The target is triosephosphate isomerase, a glycolytic enzyme, here from a bacterium of the Patescibacteria group. The site combines an exposed hydrophobic patch on a helix with neighboring helical, loop and strand residues, many of them lysines. The binder is a nanobody.

Target sequence: MYNLKMAKKIIIANWKMNPETGEKAKELFSLSRKAALKLKNTKVVICPPNIYFQSLGGLASKSGRISMGAQDVSIFSGSGPQTGEISAEMLKKIGVEYVILGHSSRRELGESGSDINKKIKNSLATGLKPILCVGEKERCDNGEFMKVVEAQLKESLDGLKSEKSLKNLIIAYEPVWAISKKGSFKADNPDSVFGMSIFIRKTLAAILGEDAVKKIPIIYGGSVASQTVKDFLERGGVNGLLVGGKSLVAKEFEEILKIADSSK

Starting nanobody: QLQLVESGGGLVQAGGSMRLSCAASGSIIGRIMGWHRQAPGKQRELVAAIGIRGTYYDDSVKGRFTISRDNTKNTVYLQMNSLKVEDTAVYYCARMDFEELLLNAYWGQGTQVTVSS

Here is the predicted structure of the unmutated complex.
């Protein structure tokens, strides 16, 4: 009889444009933090809207188990005249450790691979840990969807082969057709996610070299439910999850975390 | 210490078939197993991978090669059909483990496959 150890995981909560108030944000964070402190094998990252960082950040920095992430960052560095922009340096100074980049909602608004590349470079240079989202809009039988993901990786990671901080990069595979929207809930198949996770690793090796890719976690960012979390983590070839809507319901998020923590 | 031993290689004519085996000295249950190959003068490339149920195949072998596993024998197989001269390479078995979110790989010594026209 062999002895299975619990695998290490990272679970990233993308709050998107929620919740509406700081009071609700503090409540959701407090409950999520309480759940995270019980975990042994799972790192938790909470990604609220920027307006909540100051009220939440002190609590996160005391935890050690739970970190803060931004949902985006400027293509510009430092400080300057760019109205409405928030730089990686500003986020880092207030205790933010992660940043979601290239999310489908940003790509839908016209964000280019070149923009994402600049954001990754700025994030890595400041010591932030970018979470690069990739994923096809449609799945077709001819495999063209894999070329879409490959192109996203190549464009976003251009010029990074000799980057020293690649260990801070995370790839989130988030097939757009499997993201919850407009009251529908679709999920990818864990075995299909496995194939894509391997394809992404192969693609990263070609772009960044085999040694670098060993240090880059891959997570699944499509829709998940508590009853499917274990299947994705155990069969999907991924190191964790990027959780959207389910991260906004404290009880459901707690269940996802508990199941993730006990997954092999 | 995990040991991976490949076997089944050799010389085969184009269009032929061959089955490679990879015997592991320890359990492969729940592990990601793979086959890579390295042709003369080229870098090692991933050919196929298998998780608990899911599989991946490189485009160059899709439809011709089948990866499978027998967990009771701690063995992984690569069935290669419709072999081409381009498939000539040293084939390596690998077990890919995650440890502290990092990917570690254990490699076999390799087995030569030579496809003659």
């Amino acid at each position: 009889m062999y002895n299975l150890k619990m695998a290490k995981k990272i679970i990233i909560a993308n709050w998107k444009m929620n919740p509406e108030t700081g009071e609700k944000a503090k409540e959701l964070f407090s409950l999520s933090r309480k759940a995270a402190l019980k975990l042994k094998n799972t790192k938790v990252v909470i990604c609220p809207p920027n307006i909540y960082f100051q009220s939440l950040g002190g609590l996160a920095s005391k935890s050690g188990r739970i970190s803060m992430g931004a949902q985006d960052v400027s293509i510009f560095s430092g400080s300057g005249p760019q109205t409405g922009e928030i730089s990686a340096e500003m986020l880092k100074k207030i205790g933010v450790e992660y940043v979601i980049l290239g999310h489908s909602s940003r790509r839908e608004l016209g964000e280019s691979g070149s923009d994402i590349n600049k954001k990754i470079k700025n994030s890595l240079a400041t010591g932030l840990k970018p979470i690069l989202c990739v994923g096809e809009k449609e799945r077709c039988d001819n495999g063209e969807f894999m070329k879409v993901v490959e192109a996203q990786l190549k464009e976003s990671l251009d010029g990074l082969k000799s980057e020293k901080s690649l260990k801070n990069l995370i790839i989130a595979y988030e097939p757009v057709w499997a993201i919850s929207k407009k009251g529908s809930f679709k999920a990818d198949n864990p075995d299909s996610v496995f194939g894509m996770s391997i394809f992404i690793r192969k693609t990263l090796a070609a772009i960044l070299g085999e040694d670098a890719v060993k240090k880059i976690p891959i997570i699944y960012g499509g829709s998940v439910a508590s009853q499917t979390v274990k299947d994705f983590l155990e069969r999907g070839g991924v190191n964790g999850l990027l959780v959207g809507g389910k991260s906004l319901v404290a009880k459901e998020f707690e269940e996802i975390l508990k199941i993730a923590d006990s997954s092999k | 210490q995990l040991q991976l031993v490949e076997s089944g290689g050799g010389l085969v004519q184009a269009g032929g078939s061959m089955r490679l085996s990879c015997a592991a000295s320890g359990s492969i249950i729940g592990r990601i197993m793979g086959w890579h190959r390295q042709a003369p003068g080229k870098q090692r490339e991933l050919v196929a991978a298998i998780g608990i149920r899911g599989t991946y195949y490189d485009d160059s072998v899709k439809g011709r090669f089948t990866i499978s596993r027998d967990n009771t024998k701690n063995t992984v197989y690569l069935q290669m059909n419709s072999l081409k001269v381009e498939d000539t390479a040293v084939y390596y078995c690998a077990r890919m483990d995650f440890e502290e979110l990092l990917l570690n790989a254990y490699w076999g010594q390799g087995t030569q496959v030579t496809v003659s026209s």

Every structure and binding effect described here is predicted by computation, not measured. Residues are numbered sequentially along each chain, not by an antibody scheme.

At the start, the nanobody's CDR2 lies along the target helix carrying Phe194, Ile198 and Lys202, while CDR3 reaches toward the target's Lys8, Lys214 and Asn239. Each step edits the current lead, the best design so far, and is compared with it.

## Step 1: Positions 27, 50 and 98

What does S27L + I50F + F98S do to the starting design?

Result: Predicted affinity is much lower, and the start remains the current lead. The binder's Phe98 rests against the target's Arg201, Gly237 and Asn239, whereas Ser27 and Ile50 only graze the target. Losing the ring plausibly removes useful packing, but the variant has no reliable pose in which to check.

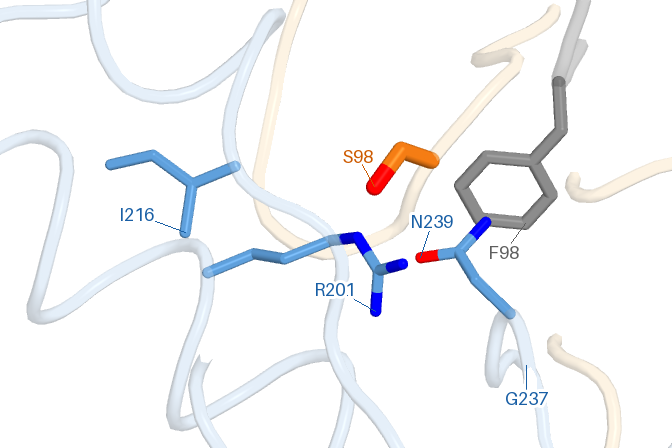
F98S overlaid on the earlier pose, with the old side chain gray, the new one orange, and target Arg201, Gly237 and Asn239 blue. Throughout, dashed lines are the polar contacts of just the one model drawn; the text follows the consensus of the predictions, so the two can differ.

## Step 2: Positions 100 and 102

How does E100D + L102R fare?

Result: Predicted affinity is higher, and both edits carry forward. The shorter Asp100 draws back from the target's Lys8, and Arg102 lies against the target's Lys215 as leucine did. Arginine may suit a partly exposed position better, but the contacts do not explain the gain.

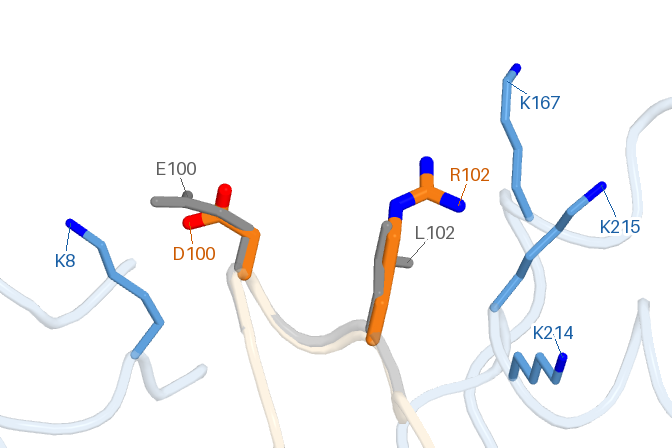
E100D + L102R beside target Lys8, Lys214 and Lys215.

## Step 3: Positions 58, 100 and 101

What follows from D58F + D100T + L101T?

Result: The variant has far lower predicted affinity and is dropped. In the current lead, Asp58 forms a salt bridge with the target's Lys202, and Leu101 nestles among the target's Lys8, Lys9, Ile10, Pro217 and Asn239. No dependable pose emerges, but removing the charge or shortening the leucine could each be costly.

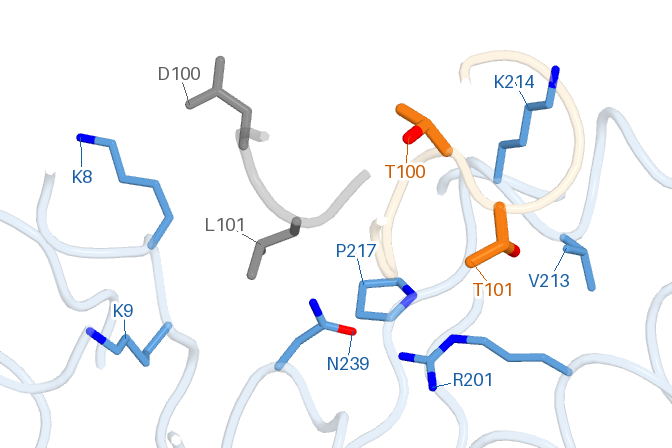
D100T + L101T on the earlier pose, near target Lys8, Lys9, Pro217 and Asn239.

## Step 4: Positions 32, 53 and 56

Which way does I32V + R53G + Y56W move the prediction?

Result: Predicted affinity is lower, so the current lead stays. Val32 still meets the target's Phe194. Trp56 covers the same helical patch as tyrosine but loses its hydrogen bond to the target's Lys202, which gains one from the binder's Leu46 backbone. Gly53 gives up a salt bridge to the target's Asp191, one possible contributor to the decline.

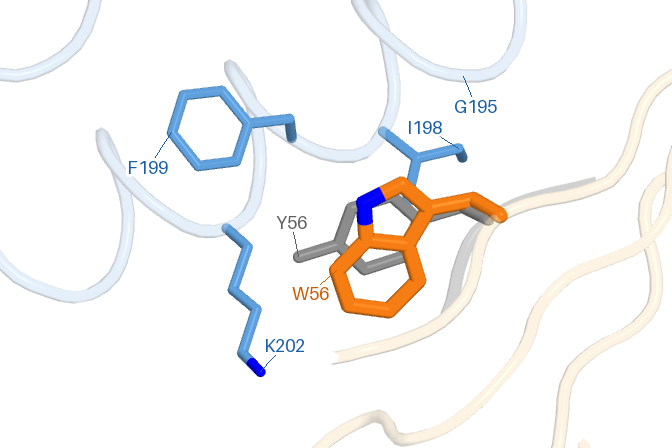
Y56W against target Gly195, Ile198, Phe199 and Lys202.

## Step 5: Positions 51, 100 and 102

What happens with G51A + D100E + R102S?

Result: Much lower predicted affinity rules these edits out. Ala51 gains packing against the target's Phe194, but Glu100 has no stable partner and Ser102 loses the target's Lys215. The binder's Arg53 and Tyr56 also lose some packing, suggesting that the fit loosens in both CDR2 and CDR3.

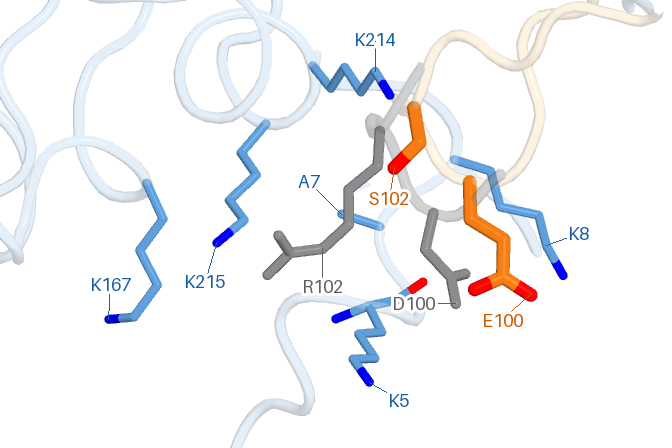
D100E + R102S with target Lys8, Lys214 and Lys215.

## Step 6: Positions 50 and 55

How does the design respond to I50T + T55P?

Result: Its predicted affinity is far lower, and neither edit is kept. Both original residues only brush the target around Phe194, and the variant cannot be placed with confidence. Proline restricts the backbone and threonine is more polar than isoleucine, so the cause may lie in the shape of CDR2 itself.

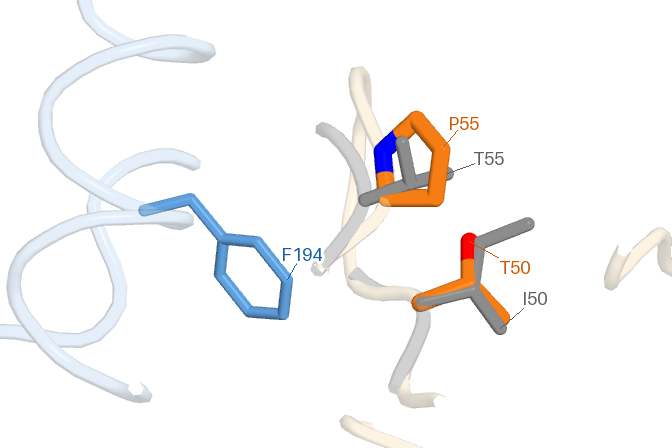
I50T + T55P on the earlier pose, beside target Phe194.

## Step 7: Positions 27, 52 and 53

Does S27W + I52Y + R53S raise or lower predicted affinity?

Result: Predicted affinity is lower, leaving the current lead in place. Trp27, like serine, finds no lasting contact, and Tyr52 leans on the target's Arg235 as isoleucine did. Ser53 hydrogen-bonds to the target's Asp191 and Arg235, which may not repay the lost salt bridge to Asp191.

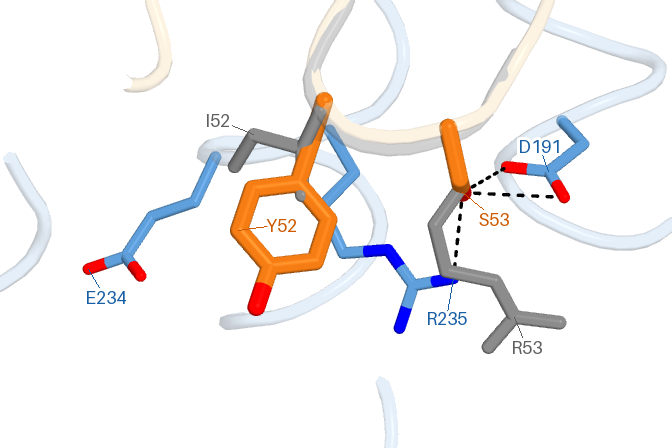
I52Y + R53S near target Asp191, Glu234 and Arg235.

## Step 8: Positions 54, 56 and 100

What is the effect of G54T + Y56I + D100Y?

Result: The edits give much lower predicted affinity and are set aside. The binder's Tyr56 spans the target's Gly195, Ile198, Phe199 and Lys202, a surface that isoleucine probably covers less well than a flat ring. The other two edits add bulk where contact was light, and without a trustworthy pose their effects cannot be separated.

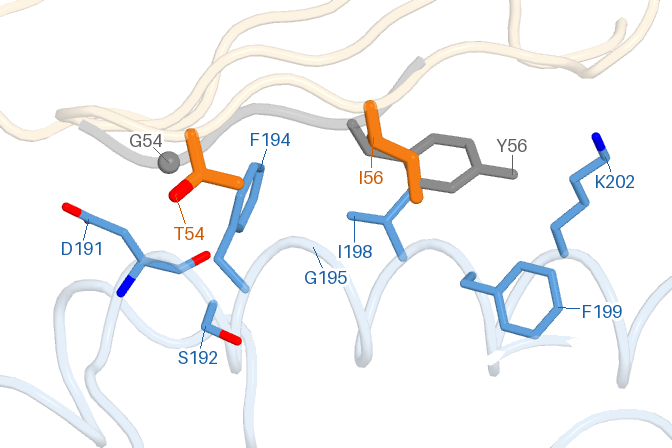
G54T + Y56I with target Asp191, Phe194, Ile198 and Lys202.

## Step 9: Positions 27, 32 and 101

Where does S27F + I32V + L101E leave the design?

Result: Predicted affinity is far lower, and nothing carries forward. Phe27 makes no steady contact and Val32 keeps the target's Phe194. Glu101, however, leaves the leucine's pocket and merely skims the target's Lys5. Although lysines line that pocket, their hydrocarbon stems seem to favor a nonpolar partner over an opposite charge.

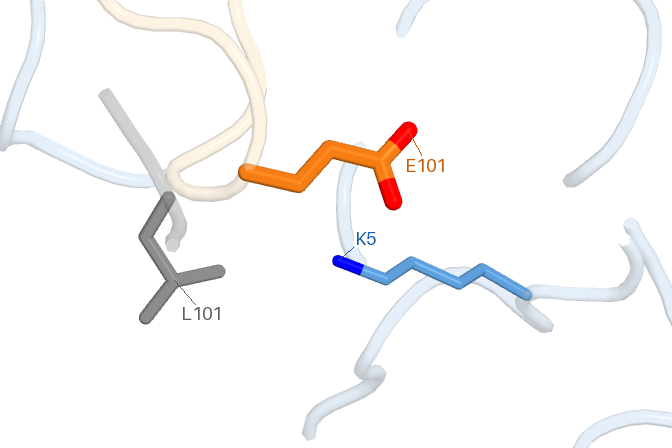
L101E near target Lys5, with the old binder overlaid on the new pose.

## Step 10: Positions 49, 53 and 58

How does A49Y + R53H + D58Q compare?

Result: The current lead holds, as the variant's predicted affinity is much lower. The edits replace the salt-bridge partners of the target's Asp191 and Lys202, and put a large ring where Ala49 meets the target's Ile198. Lost charge pairing and crowding are both plausible, though the pose is too uncertain to tell.

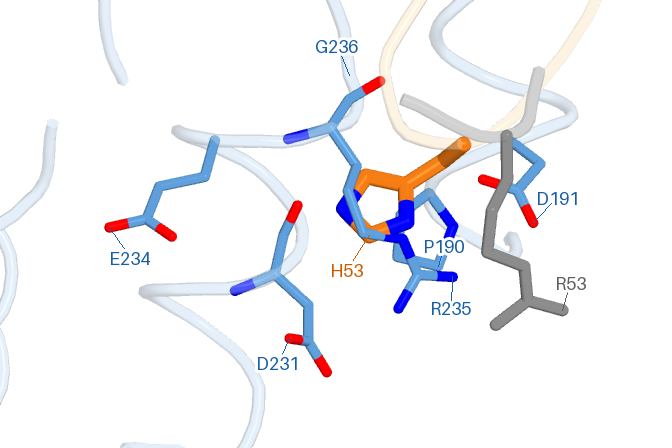
R53H on the earlier pose, near target Asp191 and Arg235.

## Step 11: Positions 54, 98 and 101

What comes of G54S + F98E + L101G?

Result: Predicted affinity is far lower, and the variant is discarded. Ser54 adds a hydrogen bond to the target's Asp191, but Glu98 and Gly101 give up nearly all the contacts of their predecessors. The nanobody shifts and its Arg53 salt bridge breaks, consistent with the two hydrophobic CDR3 residues acting as anchors.

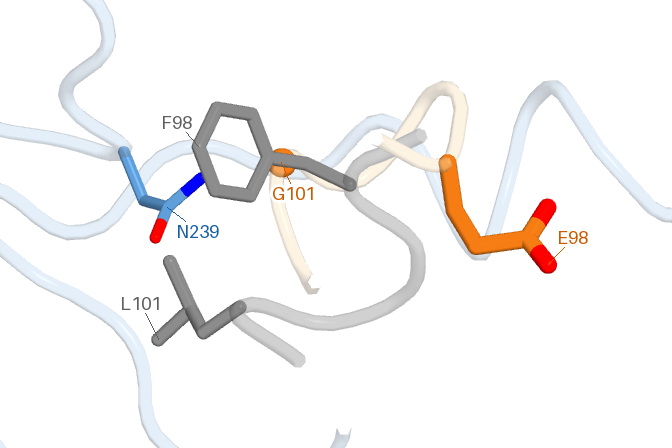
F98E + L101G near target Asn239, with the old binder overlaid on the new pose.

## Step 12: Positions 52, 56 and 100

What does I52N + Y56F + D100G change?

Result: With higher predicted affinity, this variant becomes the current lead. Asn52 stays against the target's Arg235 and adds a hydrogen bond to the backbone of neighboring Glu234. Phe56 still covers the target's Ile198, Phe199 and Lys202, so the tyrosine's hydrogen bond appears dispensable. Gly100 may let CDR3 settle, as the binder's Leu103 now reaches the target's Arg201. No single edit can be credited.

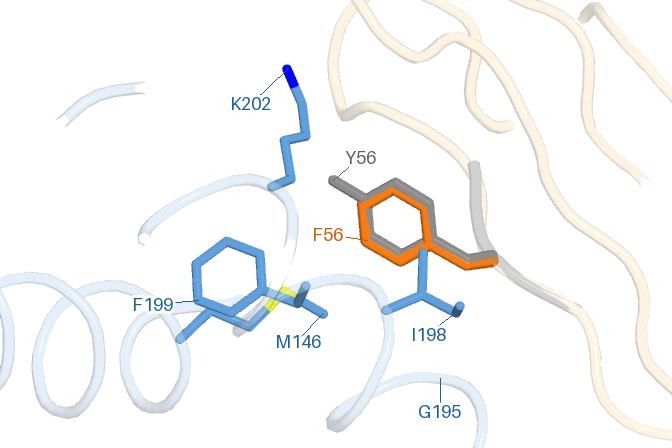
Y56F against target Gly195, Ile198, Phe199 and Lys202.

## Step 13: Positions 32, 99 and 103

How does I32L + E99I + L103V turn out?

Result: Predicted affinity is much lower, so the edits are left behind. In the current lead, Ile32 touches the target's Phe194, Glu99 makes little contact, and Leu103 forms a backbone-to-backbone hydrogen bond with the target's Lys214. Altered side-chain branching could disturb this fit, but there is no reliable pose to show it.

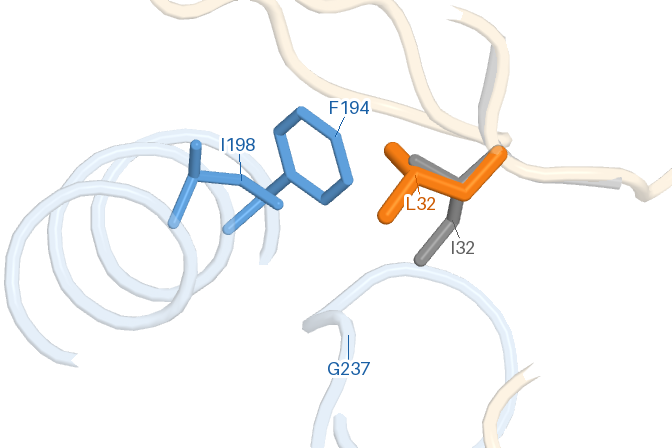
I32L on the earlier pose, beside target Phe194, Ile198 and Gly237.

## Step 14: Positions 98, 100 and 103

What is predicted for F98S + G100W + L103K?

Result: Far lower predicted affinity leaves the current lead unchanged. The binder's Phe98 and Leu103 both lie against the target's Arg201. Serine would remove packing there, lysine would bring a like charge close, and Trp100 might crowd the loop. These are inferences, since the variant finds no convincing pose.

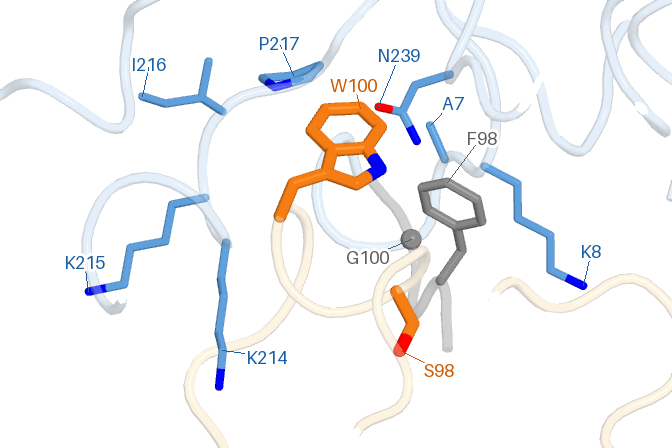
F98S + G100W with target Ala7, Lys8, Pro217 and Asn239.

## Step 15: Positions 54, 98 and 100

Which way does G54I + F98H + G100K go?

Result: Predicted affinity is much lower, and no edit is retained. Two binder glycines close to the target gain large side chains, with Lys100 placed where it could repel the target's Lys8. His98 keeps a ring but makes it more polar. Any of these might matter, and the pose is unresolved.

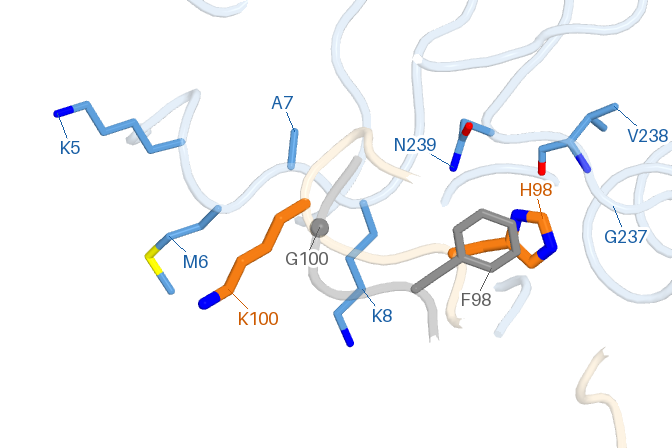
F98H + G100K near target Lys8, Gly237, Val238 and Asn239.

## Step 16: Positions 32, 98 and 102

How does I32D + F98I + R102L rank?

Result: It is not kept, because predicted affinity is far lower. Asp32 still meets the target's Phe194, probably at the cost of setting a charge against a nonpolar ring. Ile98 holds the target's Gly237 but loses Arg201 and Asn239. Leu102 packs more closely on the target's Lys215 than arginine did, without rescuing the combination.

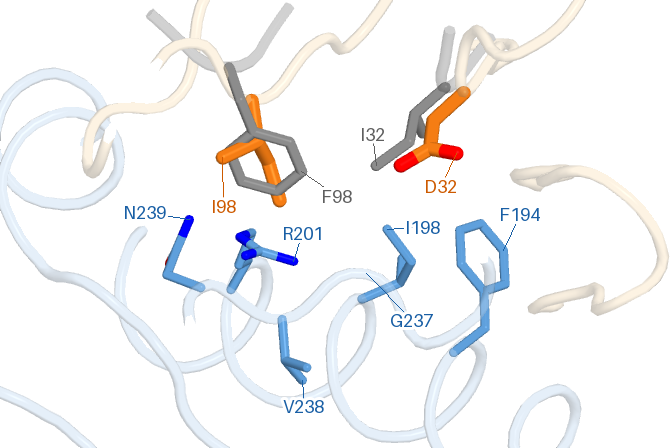
I32D + F98I with target Phe194, Arg201, Gly237 and Asn239.

## Step 17: Positions 54, 98 and 105

What happens with G54A + F98L + A105Y?

Result: Predicted affinity is higher, and all three edits join the current lead. The methyl group of Ala54 fits against the target's Asp191 and Phe194. Leu98 keeps the target's Gly237 and trades Arg201 and Asn239 for Val238. Tyr105 reaches the target's Lys214, where alanine had no steady contact, and the binder's Glu45 gains a salt bridge to the target's Lys202. The added contacts plausibly outweigh packing lost by the binder's Arg53 and Leu103, though each edit's share is unknown.

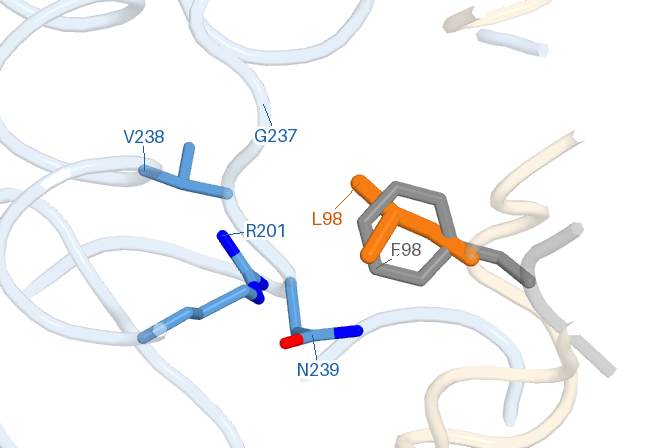
F98L beside target Arg201, Gly237, Val238 and Asn239.

## The best design

The step 17 variant ranks highest, with much higher predicted affinity than the start. It differs from the start by I52N + G54A + Y56F + F98L + E100G + L102R + A105Y.

Final nanobody: QLQLVESGGGLVQAGGSMRLSCAASGSIIGRIMGWHRQAPGKQRELVAAIGNRATFYDDSVKGRFTISRDNTKNTVYLQMNSLKVEDTAVYYCARMDLEGLRLNYYWGQGTQVTVSS

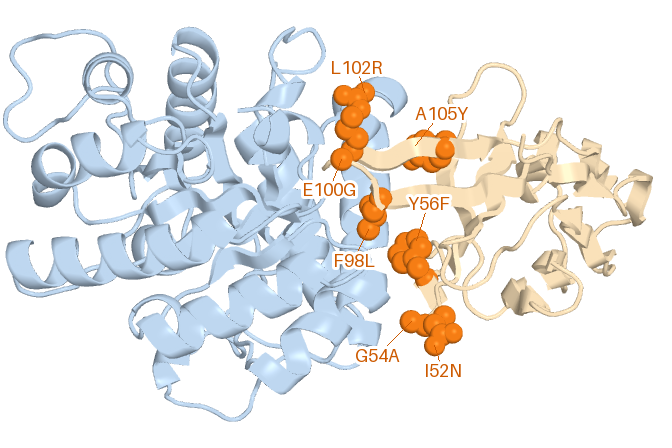
The final complex, with the target pale blue, the binder pale orange, and side chains that differ from the start as orange spheres.

## What this target wants

Because edits always come in groups, preferences at single positions are inferences. Along the target helix from Phe194 to Lys202, the predictions favor nonpolar cover from the binder: isoleucine at 32, a phenyl ring at 56, and small residues at 49 and 54. In CDR3 they favor leucine at 101, leucine or phenylalanine at 98, and Leu103 with its backbone bonded to the target's Lys214. Tyr105 packs against that same lysine, while glycine at 100 and arginine at 102 accompany gains for less clear reasons.

Around this core, the favored design pairs charges: the binder's Asp58 and Glu45 with the target's Lys202, and the binder's Arg44 with the target's Glu210.

The predictions disfavor combinations that put polar or charged residues at binder positions 32, 98 or 101, branched ones at 54, bulky ones at 100, or proline at 55, as well as those that remove Arg53 or Asp58. Even on this lysine-rich surface, they favor keeping the hydrophobic anchors over exchanging them for acids.